Fitting a nanobody to a DUF2849 protein

The nanobody in this design covers one face of a helix on a DUF2849 domain-containing protein from Paracoccaceae, along with a neighboring turn and the start of a strand. The helix offers mostly oily side chains, while the turn offers exposed backbone flanked by charges. The structures and outcomes here are all computational, with a model's assessment of the interface, rather than an experiment, deciding each comparison.

Target sequence: MSRKFIPGVISANDLREGHVVYMNDAGRWVLRLSDAAYLDDPVIAEMWLSIANAQTDRVVGAYLAPATLGPNGPEPAHFREAFRASGPSIEIPGS

Starting nanobody: DVQLVESGGGLVQPGGSLRLSCAASESSFSLYMMAWYRQGPGEQRELVAVITYDGLARYADSVKGRFTISRDNAKNMVYLLMSNLRPEDTAVYYCNRGRRPPWGQGTQVTVSS

Structure prediction before any mutation:
């Protein structure tokens, strides 16, 4: 059976402040996509998403955001993720 | 770089208990979600349990209610308390930083009547 898994990072929004956050290798929420844990195994990604979804007192809307791994950490895979990582009034980096 | 040394495995009867330990060589231990995996003969490595830096744990369905993962960040240790062991739990158990290599040598758990 061939199921195409797309590697990525766990992303959500801070429950209180609303800004975009990412889960790092410790399971801690961080502000920069480049500091996020890169998840390239579907079993691991599912477990990590379960951990994110358990933190309903900290974040909302957790999901696996597509990403590629660059020299300084995860990078956006798509324009939408690049825009989300840049914040509300930032020029979009090349996608 | 971190080195991971698993210990505490052995031969145990069905229904028995074991406590596995994982020692990390680096003080950066708290920067990682830690996990236990297991691999039976001829099988793929299976994720068993995971724990965040601050103690939030999740378990594979096959071990829920029987296994408990914990960590001591001050000592750079991760533990797996295994209770009510079954022959199906026989495997080499590995701790890991929740991702890919490096892997330790593992510790063998054998549950045999």
């Amino acid at each position: 059976m061939s199921r195409k898994f797309i590697p990525g990072v766990i992303s959500a929004n801070d429950l209180r402040e609303g800004h975009v956050v990412y889960m790092n290798d410790a399971g801690r929420w961080v502000l920069r996509l480049s500091d996020a844990a890169y998840l390239d195994d579907p079993v691991i990604a599912e477990m990590w998403l379960s951990i994110a979804n358990a933190q309903t007192d900290r974040v909302v809307g957790a999901y696996l955001a597509p990403a590629t791994l660059g020299p300084n950490g995860p990078e956006p895979a798509h324009f939408r993720e690049a825009f989300r990582a840049s914040g509300p009034s930032i020029e979009i980096p090349g996608s | 770089d971190v080195q991971l040394v698993e210990s505490g495995g052995g031969l145990v009867q069905p229904g028995g208990s074991l406590r596995l330990s994982c020692a990390a060589s680096e003080s950066s231990f708290s920067l990682y979600m830690m996990a236990w995996y297991r691999q039976g003969p001829g099988e793929q490595r299976e994720l068993v349990a995971v724990i965040t830096y601050d103690g939030l744990a999740r378990y594979a369905d096959s071990v829920k209610g029987r296994f408990t993962i914990s960590r001591d960040n001050a000592k750079n240790m991760v533990y797996l308390l295994m209770s009510n062991l079954r022959p199906e739990d026989t495997a080499v158990y590995y701790c890991n930083r929740g991702r890919r290599p490096p892997w330790g040598q593992g510790t063998q758990v054998t549950v045999s009547s």

Numbering runs sequentially along each chain, rather than by an antibody scheme. At the start, binder residues L31, M33 and Y53 make backbone hydrogen bonds to target D25 and A26 in the turn. Binder M33, L47, V50, T52 and R58 together cover target M47, W48 and I51 on the helix. Each variant is built on the current lead, the best design so far, and compared with it.

If Y53D and R99N are applied to the starting binder, binding is predicted to go down. In CDR2, Y53 lies against target A26, G27 and R28. Aspartate makes a salt bridge with R28 but gives up the other packing and the backbone hydrogen bond to A26, which may be a poor trade on an exposed surface. Position 99, in CDR3, only grazes target I44 with either side chain.

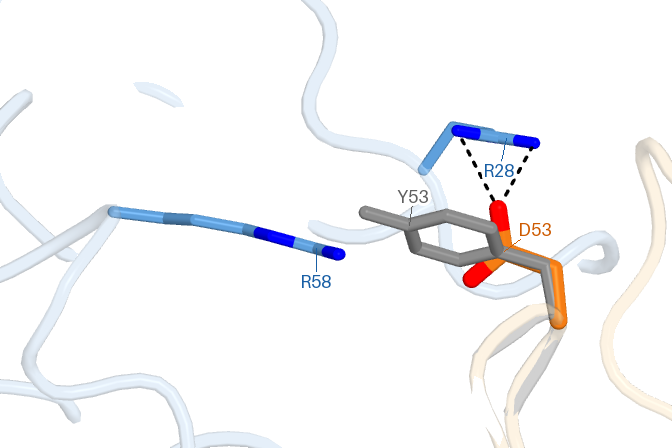
Y53D near target R28 and R58, with the old binder laid onto the new pose; in close-ups the old side chain is gray, the new one orange and the target blue. Here and below, any dashes link polar atoms that lie close in one sampled model; some don't hold up in repeat predictions, and the text doesn't count them.

Computed for Y53L with D54Y: much weaker binding. The model cannot place this variant reliably, so there are no new contacts to read. The substitutions replace both the ring lying over the turn and the acid that pairs with target R58, and either could be responsible.

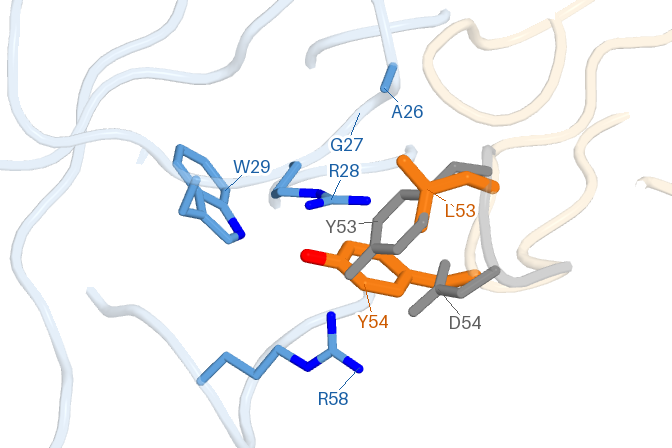
Y53L and D54Y laid onto the earlier design's pose, with target A26, G27, R28, W29 and R58.

The short version for Y53N, G98R and R99K: likely far worse binding. Again, no dependable complex emerges. Asparagine offers the turn less packing surface than tyrosine, and replacing G98, which has no lasting target contact, could restrict the shape of CDR3. The three effects cannot be separated.

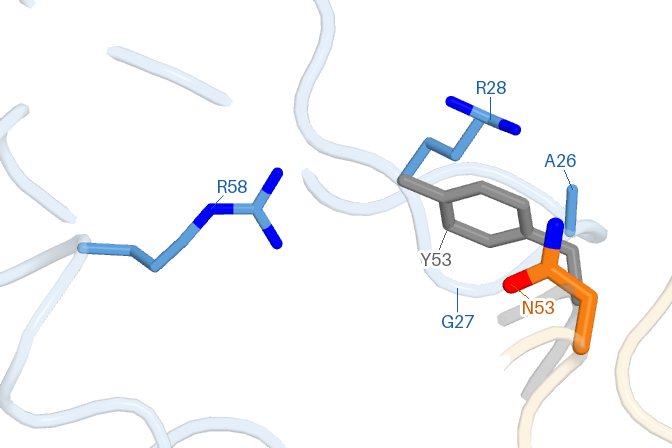
Y53N with target A26, G27, R28 and R58.

When introduced alone, Y53F impairs predicted binding. Only a hydroxyl is removed, yet F53 keeps none of the tyrosine's contacts with target A26, G27 and R28, and binder Y32 comes away from target D25. The hydrogen bond at 53 belongs to the backbone, so the contacts do not show why the hydroxyl matters.

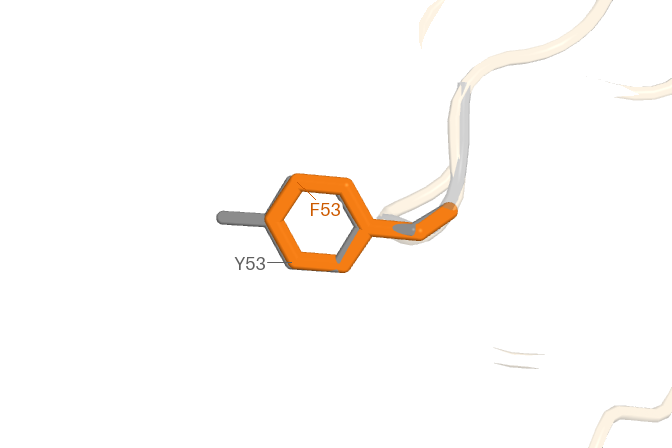
Y53F, with the old binder laid onto the new pose and no target residue close enough to draw.

The variant carrying Y53I, R58S and R99K is set against the starting design, and its predicted binding is far superior. I53 keeps the backbone bond to target A26 and packs against A26 and R28, while binder D54 switches its salt bridge from target R58 to R28. The small S58 preserves the arginine's contacts with target M47, S50 and I51. Where R99 hardly reached the target, K99 pairs with D25, hydrogen bonds to the Y38 backbone and rests on W48. Lysine's new reach is a plausible contributor, though no substitution is tested alone. All three carry forward in the current lead.

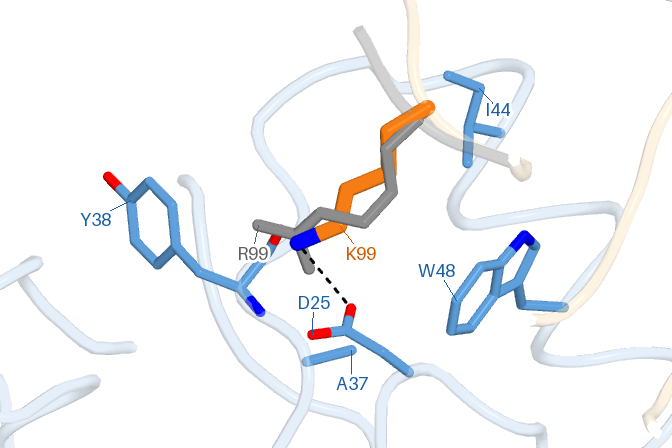
R99K with target D25, A37, Y38, I44 and W48.

For R100I versus the current lead, the prediction is about equal binding. Neither arginine nor isoleucine holds a contact with the target from this CDR3 position, which probably explains why losing a charge matters so little. The lead keeps R100.

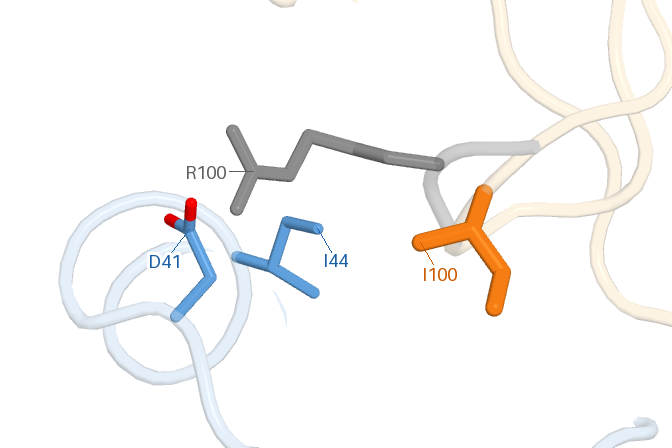
R100I with target D41 and I44.

If L56S and K99S are applied, predicted binding falls sharply. In CDR2, L56 packs against target I51 and Q55, which serine merely brushes. S99 loses the lysine's links to target D25, Y38 and W48, and binder S58 also slips off target M47. Both serines seem too short to do the work of the residues they replace.

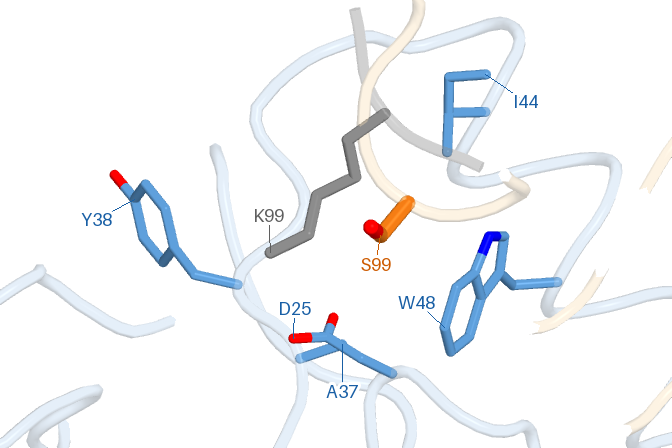
K99S with target D25, A37, Y38, I44 and W48.

Computed for D54H with Y59I: much weaker binding, with no trustworthy placement of the nanobody. Histidine lacks the negative charge that D54 presents to target R28. That is the more obvious suspect, since Y59 only skims target M47, but isoleucine could also disturb the end of CDR2.

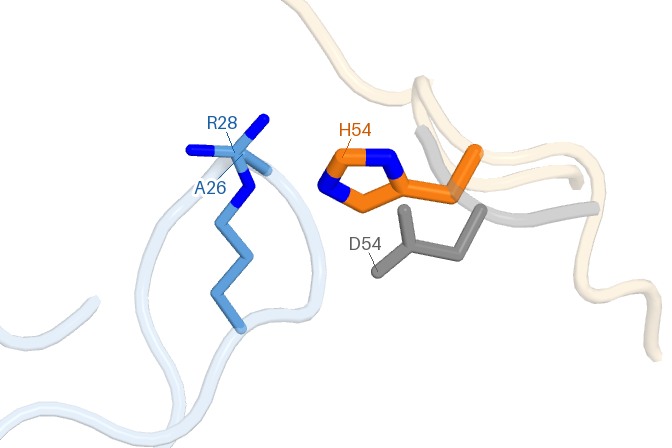
D54H with target A26 and R28.

The short version for M33I with S58R: likely far worse binding. The model settles on no convincing arrangement. M33, in CDR1, bonds to the backbone of target D25 and spans A26, G27 and W48, a job that a shorter, branched isoleucine may do poorly. Restoring arginine at 58 also adds bulk beside the helix.

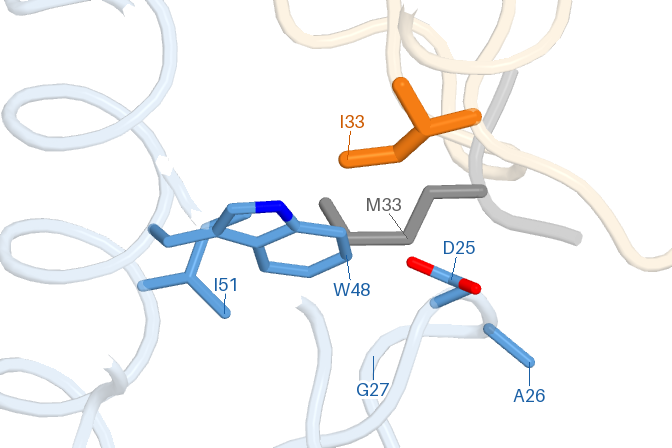
M33I with target D25, A26, G27, W48 and I51.

When introduced together, Y32K and S58K impair predicted binding. In CDR1, Y32 rests on target D25, and K32 adds a salt bridge to it. But binder K99 leaves target D25 and Y38 to pair with D41, and K58 packs along the helix without the serine's hydrogen bond to target S50. The new salt bridge comes with a reshuffling of polar contacts and no overall gain.

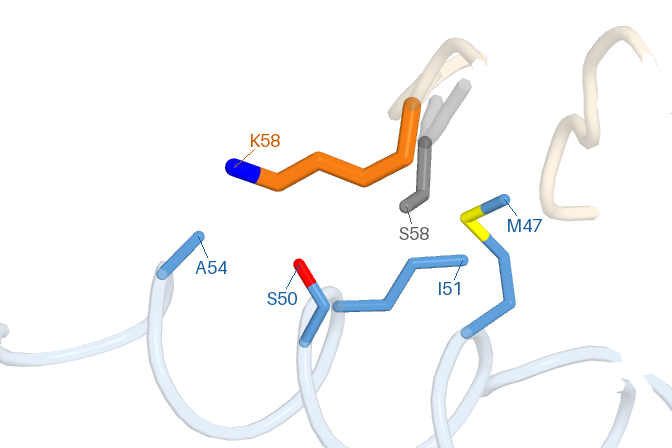
S58K with target M47, S50, I51 and A54.

Set against the current lead, the Y32F and T52E variant has far inferior predicted binding. Its position on the target is uncertain. T52, in CDR2, fits against target G27 and I51, where a longer, charged glutamate would plausibly be awkward. The hydroxyl lost at 32 may also play a part.

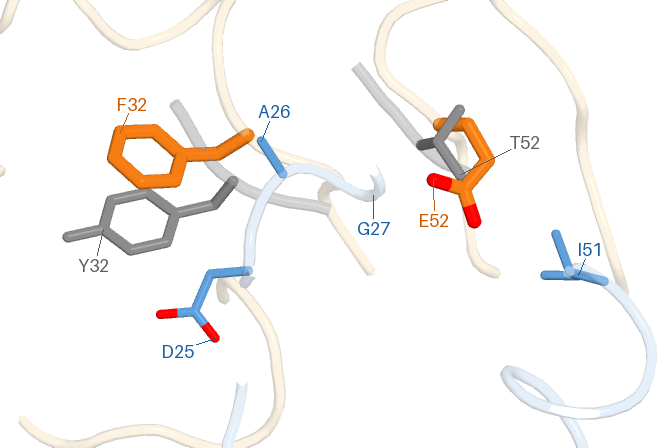
T52E and Y32F with target D25, A26, G27 and I51.

For Y32G versus the current lead, the prediction is better binding. The tyrosine's packing on target D25 disappears, leaving glycine in faint contact with D25 and A26. Binder K99 trades target D25 and Y38 for a salt bridge with D41, and S58 loses its hydrogen bond to target S50. The lysine makes the same switch in the Y32K and S58K variant, so these contacts do not explain the gain. Glycine may let CDR1 settle more easily against the turn. This single substitution joins the lead.

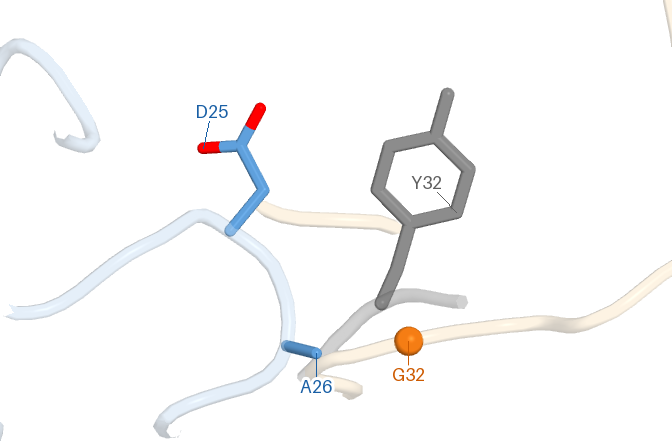
Y32G with target D25 and A26.

If I53V, A57V and Y59W are applied, binding is expected to drop steeply. No reliable binding geometry is found. Valine trims the side chain that packs on target A26 and R28, while the other substitutions enlarge CDR2 residues that sit just at the edge of contact with target I51 and M47. Lost packing and crowding are both possible.

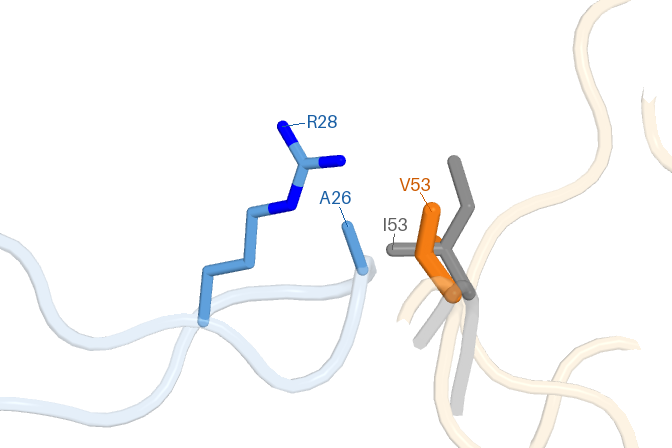
I53V with target A26 and R28.

Computed for A57L alone: much weaker binding. Alanine makes only glancing contact with target I51, so a leucine might seem a way to add hydrophobic packing. Instead, the model can no longer place the binder with confidence. Together with the previous variant, this suggests that position 57 has little tolerance for bulk.

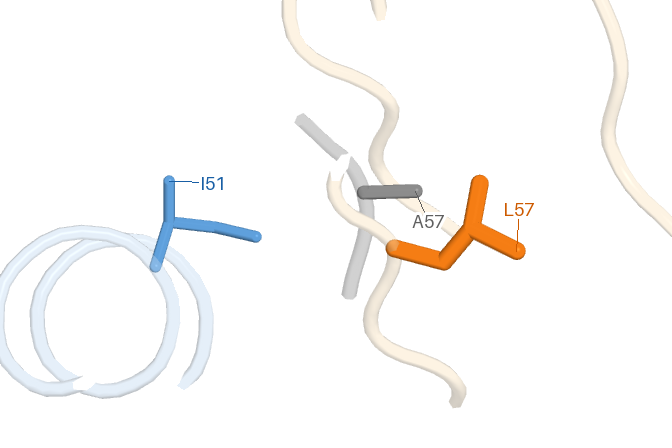
A57L with target I51.

The short version for S28K, I53Y and S58R: likely far worse binding. Binder position 28, in CDR1, stays clear of the target. The restored Y53 touches target A26 but loses the backbone bond and the packing on R28. Binder R58 keeps contact with target M47 but loses the serine's hydrogen bond to that residue's backbone, along with its contact with I51. The whole nanobody shifts, pulling binder M33, L47 and T52 off target A26, M47 and G27, respectively. The two original, larger residues appear to suit this lead poorly.

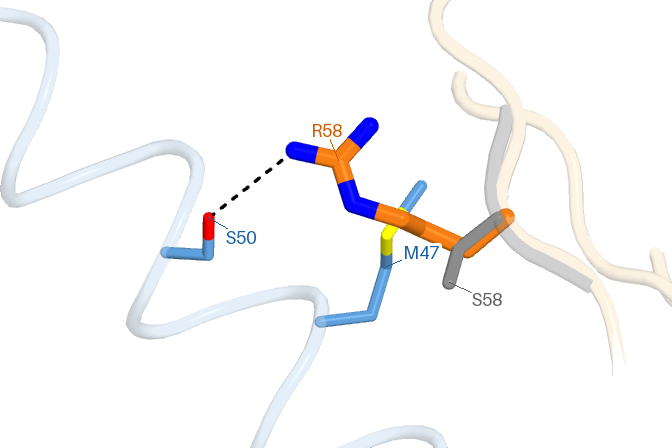
S58R with target M47 and S50, the old binder laid onto the new pose.

When introduced together, T52S, I53V and S58N severely impair predicted binding. S52 loses the threonine's packing on target G27 and I51. V53 keeps its backbone bond to target A26 but no longer reaches R28. N58 hydrogen bonds to target S50 while giving up M47 and I51. Each change is chemically modest, but together they thin the packing on both turn and helix, a likely reason for the decline.

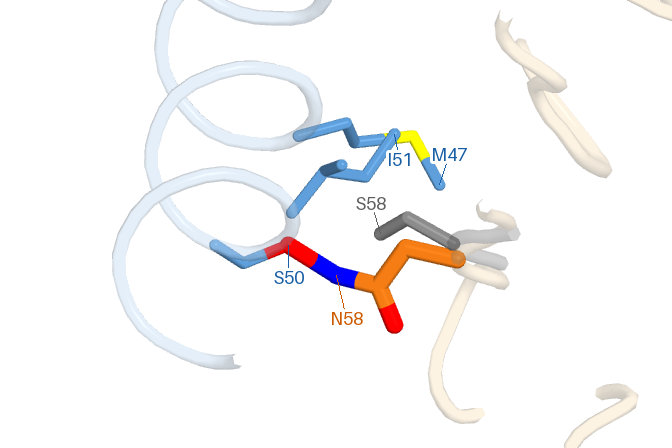
S58N with target M47, S50 and I51.

The F29Y and R100K variant is set against the current lead, and its predicted binding is superior. Position 29, in CDR1, has no persistent target contact with either ring, and K100 loses the arginine's slight touch on target D25. Direct contacts do not account for the improvement, and neither substitution can claim it alone. Both are kept.

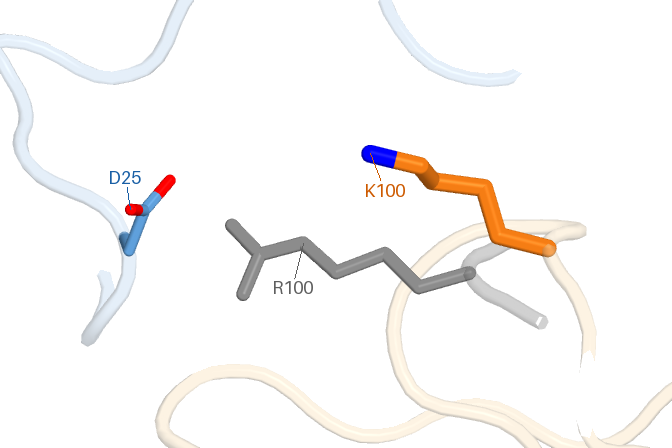
R100K with target D25.

That variant is the best overall, carrying F29Y, Y32G, Y53I, R58S, R99K and R100K. Its modelled interface is confident, and its predicted binding is far better than that of the starting design.

Final nanobody: DVQLVESGGGLVQPGGSLRLSCAASESSYSLGMMAWYRQGPGEQRELVAVITIDGLASYADSVKGRFTISRDNAKNMVYLLMSNLRPEDTAVYYCNRGKKPPWGQGTQVTVSS

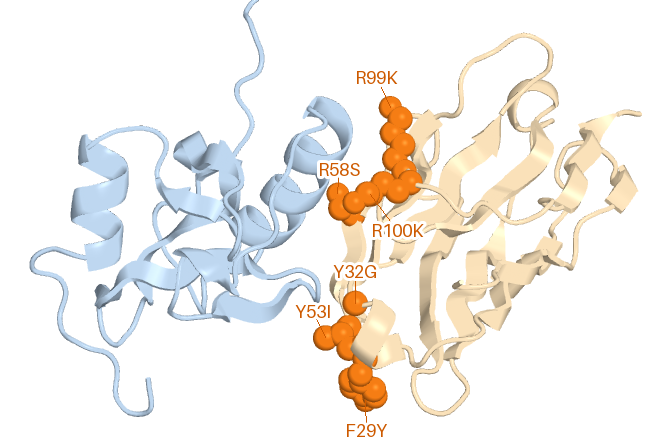
The whole final complex, with the target pale blue, the binder pale orange and side chains that differ from the start shown as orange spheres.

For this target, the predictions favor a binder that holds the turn by its backbone and covers the helix with closely fitting side chains. Binder M33 and I53 supply the hydrogen bonds to target D25 and A26, with the long methionine also reaching W48 and the isoleucine reaching R28. Hydrophobic L47, V50 and L56, joined by the compact T52, cover the helix from target V43 to Q55. A small serine at binder position 58 fits against target M47 and I51. At the edges, the favored charges are an acid at 54 for target R28 and a lysine at 99 for target D41, or D25 in earlier poses.

The predictions also favor glycine over tyrosine at binder position 32, and keeping alanine at 57, both supported by single substitutions. Evidence from combined changes is less direct, but it argues against larger residues at 58, a charge at 52, removing the acid at 54, and shortening the side chains at 33, 53, 56 or 99. An added salt bridge is not enough to make a variant better here when packing or hydrogen bonds are lost along the way.